The target was the Kringle domain of the Drosophila melanogaster tyrosine-protein kinase transmembrane receptor Ror.

Target sequence: NCYWEDGSTYRGVANVSASGKPCLRWSWLMKEISDFPELIGQNYCRNPGSVENSPWCFVDSSRERIIELCDIPKC

Starting antibody Fv, with heavy (HC) and light (LC) chains each numbered sequentially: VH: EVQLVESGGGLVQPGGSLRLSCAASGFTDDYYRDNWVRQAPGKGLEWVGQIQSKAQGGTTHYAESVKGRFTISRDDSKNSLYLQMNSLKTEDTAVYYCARIDRILLRSVYWGQGTTVTVSS VL: DIVMTQTPLSLSVTPGQPASISCKSSQSLNLLKLFLFLNWVLQKPGQSPQRLIYEVSNRYSGVPDRFSGSGSGTDFTLKISRVEAEDVGVYYCMQRIKKLTFGQGTKLEIK

Here is the predicted structure of the unmutated complex.
Amino acid sequence: NCYWEDGSTYRGVANVSASGKPCLRWSWLMKEISDFPELIGQNYCRNPGSVENSPWCFVDSSRERIIELCDIPKC
Amino acid sequence: EVQLVESGGGLVQPGGSLRLSCAASGFTDDYYRDNWVRQAPGKGLEWVGQIQSKAQGGTTHYAESVKGRFTISRDDSKNSLYLQMNSLKTEDTAVYYCARIDRILLRSVYWGQGTTVTVSS
Amino acid sequence: DIVMTQTPLSLSVTPGQPASISCKSSQSLNLLKLFLFLNWVLQKPGQSPQRLIYEVSNRYSGVPDRFSGSGSGTDFTLKISRVEAEDVGVYYCMQRIKKLTFGQGTKLEIK
């Protein structure tokens, strides 16, 4: 229940952002999700493409596509 | 209207210390990443370091050239970003800018006006 | 670390003529097929950097439509269709994956 390095390999089930907002399903915000198998069928915190310094998720489906980091401890 | 205003630059001798400030105003989002970027005379832009907002965990990251000598901090009650510079070298002479990436996966990068640091004997 | 390489490092352009600036990154900036992490920044003489283009090709508010950006993956281009006197300055490509990394800059001057 912790992440290594930047969390790109994190595969846990945390699905709430650091501010307490529920994570949205990845498929709602990403069109070609099949290229990212770690995102399929769920709303768990992840770091696809290593684009952040820790696991994150979408918290708003508006065109701004707001994200938040998840409060997951580093190992 | 959003604004970033740097202050605290000046003349300092090698080995000395200086603390820069960047005051943020008009921003409404709690999710952002603040950066210090510097520009030596006649040179290009060089990233110095960053601090993530409290909502992002508040972590800091530094360029290798300043690691161990510079410290980035934030005072949320004053909406202010700081750069503490210790063990200054002549190669640290530059205009220092703060830059905010507002909602980091979005398009908004904002720049301050810069503050000048001169390190010379 | 991602390295950003710009060419040319300087340009001298007759007013009204086009200009083109290339930027190459050492790693793909087209991550998640959703986010495009390449921006262009202009620094006019004596001024702080100002934002110009985000996500490869999108102009910030107030940027004239003579500026256009294109590219994908590792190869990006900024074009100015008809250069004007106010366009002088140094243009930087910038990547923003985790941190900010800048190209060397391209100085644009009017002939």

All structures, and every verdict on whether a mutation helped binding, were computed rather than measured.

## Variant 1

The predicted effect of HC R103S, HC I104Y and LC L32F on binding, judged against the starting design, was neutral. Originally, HC Arg103 formed a salt bridge with target Glu64, HC Ile104 grazed the target, and LC Leu32 nestled against target Met30, Phe36, Pro48, Val51 and Trp56. The variant could not be placed reliably, so contacts offered no explanation. The starting sequence remained the working design.

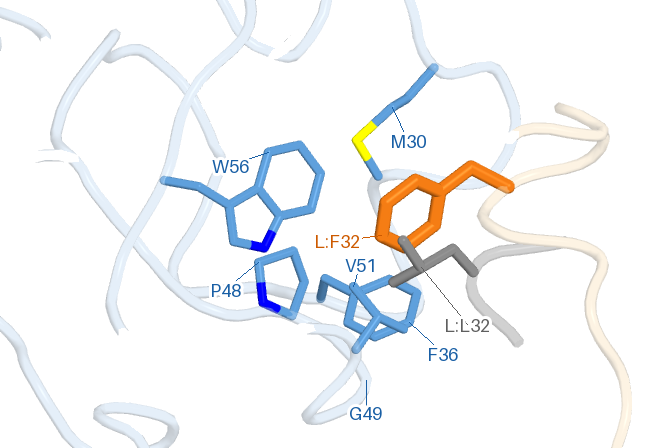
LC L32F is shown near target Met30, Phe36 and Trp56, with the old side chain gray, the new one orange and target residues blue. Only one of the repeated predictions is pictured each time, with dashes for its possible hydrogen bonds; only those that persist from model to model count as bonds in the text.

## Variant 2

In the model, LC L32N, K33H and F37M rendered the binder less sticky, and they were dropped. No dependable pose emerged. Polar asparagine plausibly suited the hydrophobic patch poorly, but the mutations also put at risk LC Lys33's salt bridges to target Glu32 and Asp35, and LC Phe37's packing against target Val51.

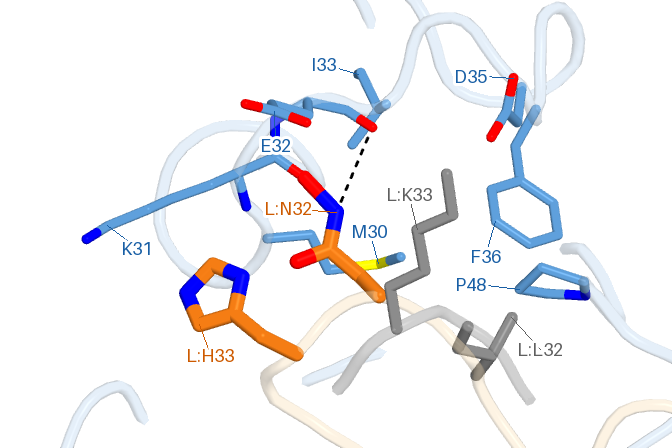
LC L32N and K33H are shown near target Met30, Glu32, Asp35 and Phe36.

## Variant 3

Here LC L32F and K33G kept predicted binding steady and were not adopted. LC Phe32 covered most of leucine's patch, while LC Gly33 gave up both salt bridges. Those charge pairs may have contributed little, as is common when water competes for them.

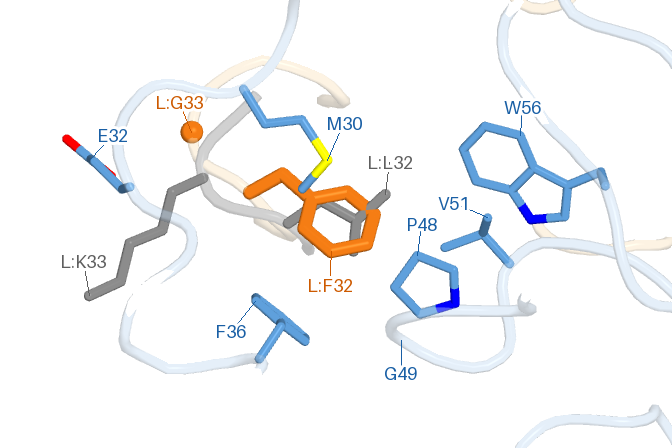
LC L32F and K33G are shown near target Met30, Glu32 and Phe36.

## Variant 4

With HC I104R and LC F35E, the binder was expected to bind about as tightly, so the working design stood. HC Arg104 leaned against target Glu64, whereas LC Glu35 lost the phenylalanine's contact with target Phe58. A gain and a loss may have cancelled.

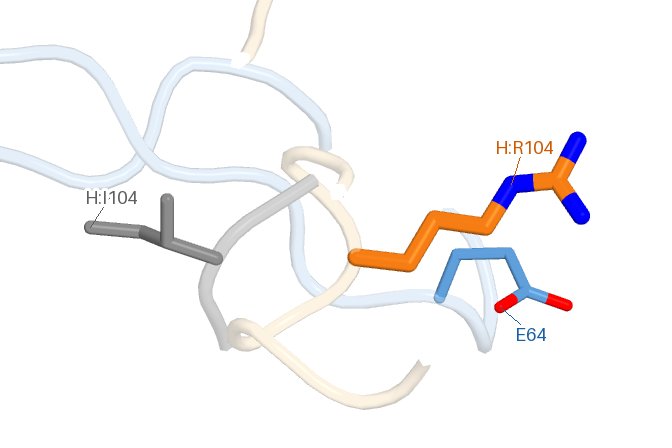
HC I104R is shown near target Glu64, with the old binder overlaid on the new pose.

## Variant 5

The modeled complex suggested that LC L32F alone did not change binding, and it was set aside. The ring met target Met30, Phe36, Pro48 and Trp56, much as leucine had. Extra hydrophobic bulk apparently bought nothing by itself.

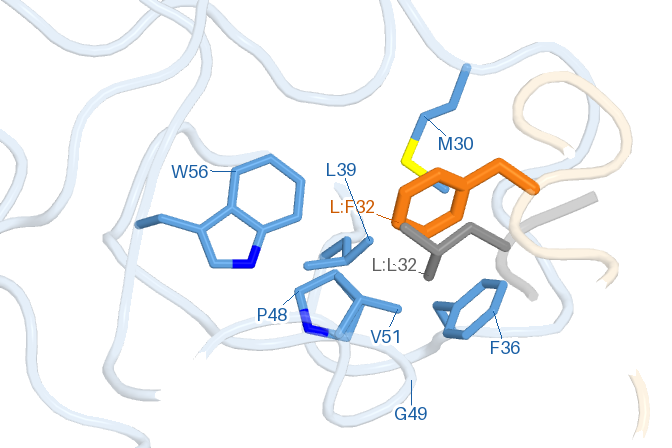
LC L32F is shown near target Met30, Phe36, Pro48 and Trp56.

## Variant 6

The computed effect of HC A55S, HC I104Y and LC L32F was a slight improvement, making this the working design. HC Tyr104 rested against target Glu64 and Ile66, whereas isoleucine had only brushed target Glu52 and Ile67. LC Phe32 reached target Leu39, and HC Ser55, like alanine, scarcely met target Ala18. The tyrosine's broader surface may have helped, but no variant isolated it.

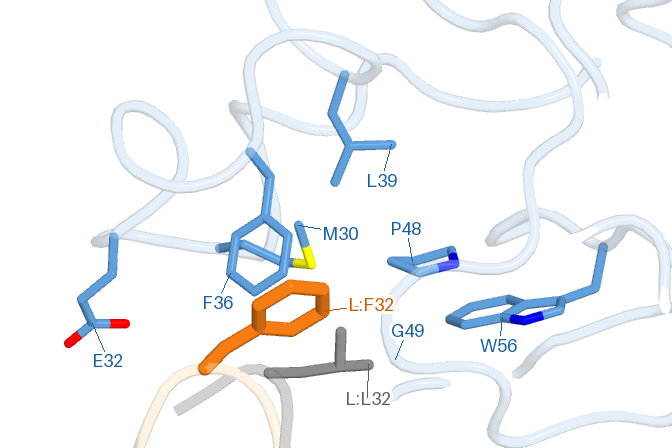
LC L32F is shown near target Met30, Phe36, Leu39 and Pro48.

## Variant 7

In the model, HC L105N left the binder no more or less sticky, and it was not kept. Leucine had lain against target Ile67, while asparagine only skimmed target Glu64. New contacts elsewhere, including a salt bridge from HC Arg103 to target Glu52, may have compensated.

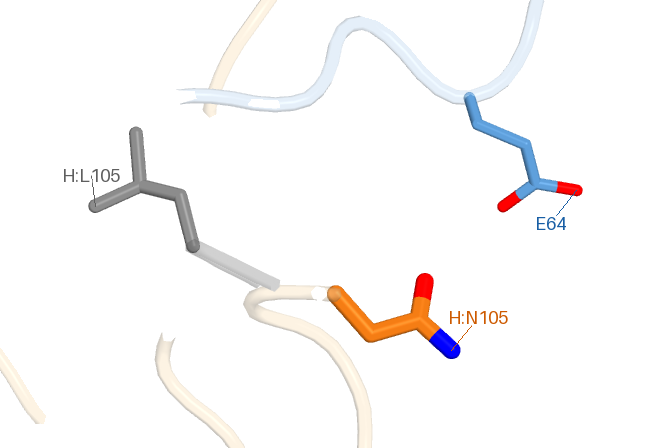
HC L105N is shown near target Glu64, with the old binder overlaid on the new pose.

## Variant 8

Here HC Q52F and LC F32A raised predicted binding, and both entered the working design. HC Phe52 settled against target Asn53 and Leu69, which glutamine had hardly reached. LC Ala32 kept only faint contact with target Met30 and Phe36, while LC Leu34 moved onto target Met30 and HC Gln56 hydrogen-bonded to target Glu68. Adding one ring and removing another may have seated the loops better, though their contributions were not separated.

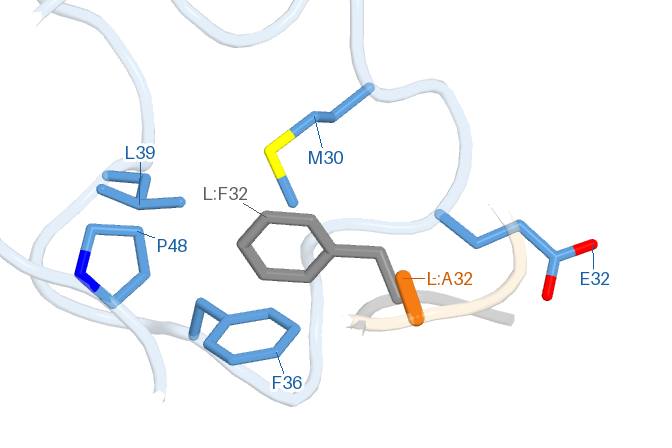
LC F32A is shown near target Met30, Phe36, Leu39 and Pro48.

## Variant 9

With HC F52K, the binder was expected to bind less tightly, so phenylalanine stayed. Lysine still touched target Leu69, but replaced packing against target Asn53 with a hydrogen bond. The hydrogen bonds from HC Gln50 to target Asn53 and from HC Gln56 to target Glu68 disappeared, although HC Tyr31 gained others. A flexible, charged chain seemed a poor substitute for the flat ring.

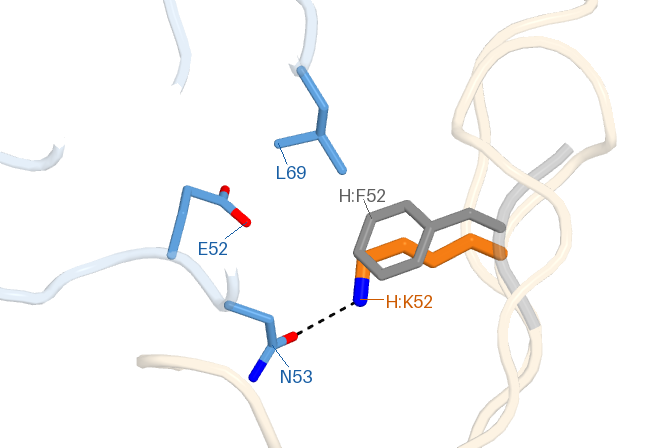
HC F52K is shown near target Glu52, Asn53 and Leu69.

## Variant 10

The modeled complex suggested that HC F52S loosened binding, and it was discarded. Serine made no lasting target contact, and the same HC Gln50 and Gln56 hydrogen bonds vanished. Since both a long and a short polar replacement fared worse, the ring probably supplied useful packing and helped position its neighbors.

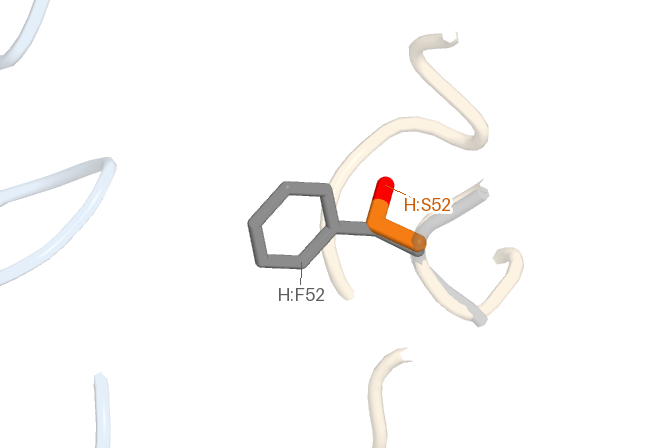
HC F52S is shown with the old binder overlaid on the new pose and no target residue near enough to draw.

## Variant 11

The predicted effect of LC L34Q was an improvement, and it joined the working design. Glutamine preserved leucine's packing against target Met30 and added hydrogen bonds to the backbone of target Leu29 and Lys31. Nearby, LC Leu31 gained contact with target Met30, and LC Ala32 with target Phe36. The amide likely suited this edge of the hydrophobic patch because it could pair with backbone groups that leucine could not.

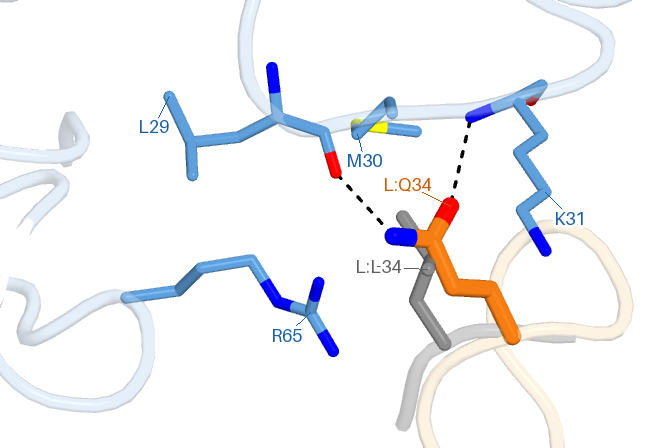
LC L34Q is shown near target Leu29, Met30 and Lys31.

## Variant 12

In the model, HC G58Y and LC Q34L rendered the binder far less sticky, and neither was retained. LC Leu34 lost the backbone hydrogen bonds and shifted to target Phe58 and Arg65. HC Tyr58, like glycine, found no stable partner, and HC Phe52 left target Leu69. Undoing the glutamine probably explained part of the drop. Replacing a flexible glycine may also have strained the HC loop, but that was not tested alone.

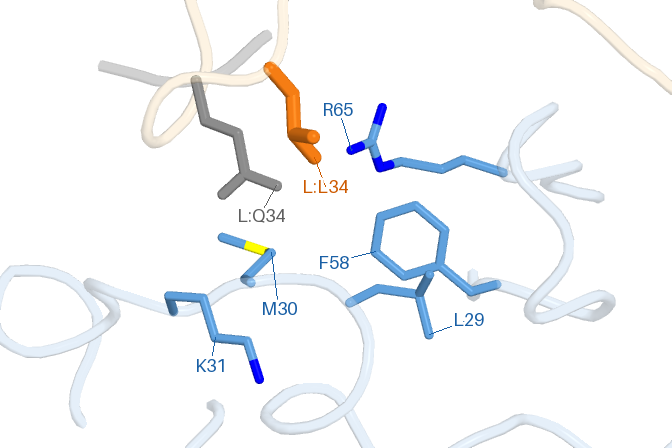
LC Q34L is shown near target Leu29, Lys31, Phe58 and Arg65.

## Variant 13

Here HC L105N and LC A32F lowered predicted binding, leaving the working design unchanged. LC Phe32 added target Met30 and Pro48 to alanine's contact with target Phe36. HC position 105 went from no persistent contact to grazing target Arg63, and HC Arg107 lost its salt bridge to target Glu64. Because HC L105N had been neutral in an earlier design, crowding by the ring was a plausible but unproven cause.

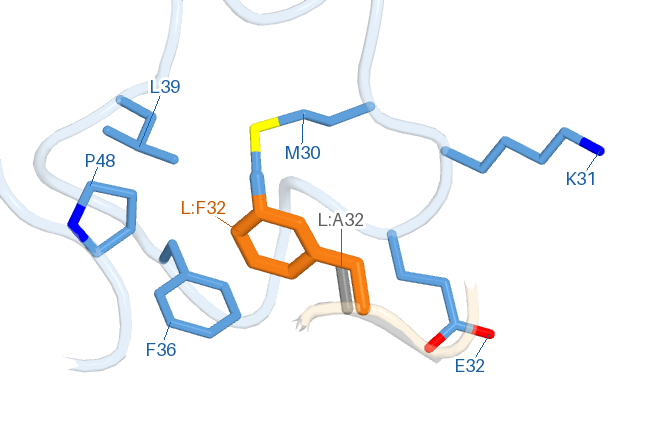
LC A32F is shown near target Met30, Phe36 and Pro48.

## Variant 14

With HC R103W and Y104W, the binder was expected to bind about as tightly, so neither was adopted. HC Trp103 surrendered arginine's salt bridge to target Glu68 and packing against target Ile66, but removed a positive charge near target Lys21. HC Trp104 traded target Ile66 for Val51, Trp56 and Ile67, and hydrogen-bonded to target Glu52 and Arg65. These gains seemingly only offset the losses, which included HC contacts with target Asn53.

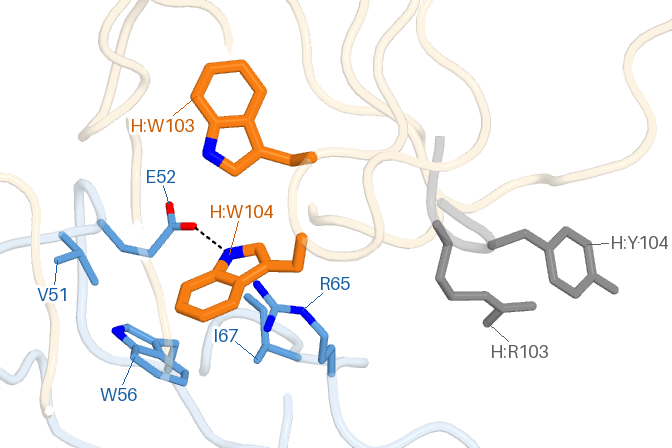
HC R103W and Y104W are shown near target Val51, Glu52, Trp56 and Ile67, with the old binder overlaid on the new pose.

## The resulting design

Variant 11 was best overall, carrying HC Q52F, A55S and I104Y with LC L32A and L34Q. It was predicted to bind far better than the starting design, with moderate confidence in its modeled interface.

Final sequence: VH: EVQLVESGGGLVQPGGSLRLSCAASGFTDDYYRDNWVRQAPGKGLEWVGQIFSKSQGGTTHYAESVKGRFTISRDDSKNSLYLQMNSLKTEDTAVYYCARIDRYLLRSVYWGQGTTVTVSS VL: DIVMTQTPLSLSVTPGQPASISCKSSQSLNLAKQFLFLNWVLQKPGQSPQRLIYEVSNRYSGVPDRFSGSGSGTDFTLKISRVEAEDVGVYYCMQRIKKLTFGQGTKLEIK

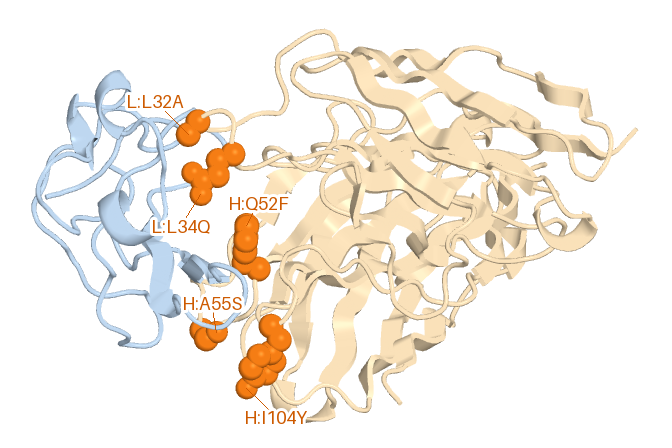
The whole final complex is shown with the target pale blue, the binder pale orange and the mutated side chains as orange spheres.

## What the target wanted

On the LC, the predictions favored hydrophobic cover for target Met30, Phe36, Pro48, Val51 and Trp56, ultimately supplied by LC Leu31 beside a small LC Ala32. They also favored an amide at LC position 34 to reach the target's backbone. LC Phe35 and Phe37 added packing, and LC Lys98, never varied, paired with target Asp6.

On the HC, they favored an aromatic ring at position 52 against target Asn53 and Leu69, flanked by hydrogen-bonding HC Gln50 and Gln56. HC Tyr104 covered target Ile66, and HC Arg33, Arg103 and Arg107 paired with target Glu52, Glu68 and Glu64, respectively, although not every salt bridge appeared essential.

The predictions argued against lysine or serine at HC position 52 and a return to leucine at LC position 34. Less certainly, because other mutations accompanied them, they disfavored tyrosine at HC position 58 and either asparagine or a restored phenylalanine at LC position 32.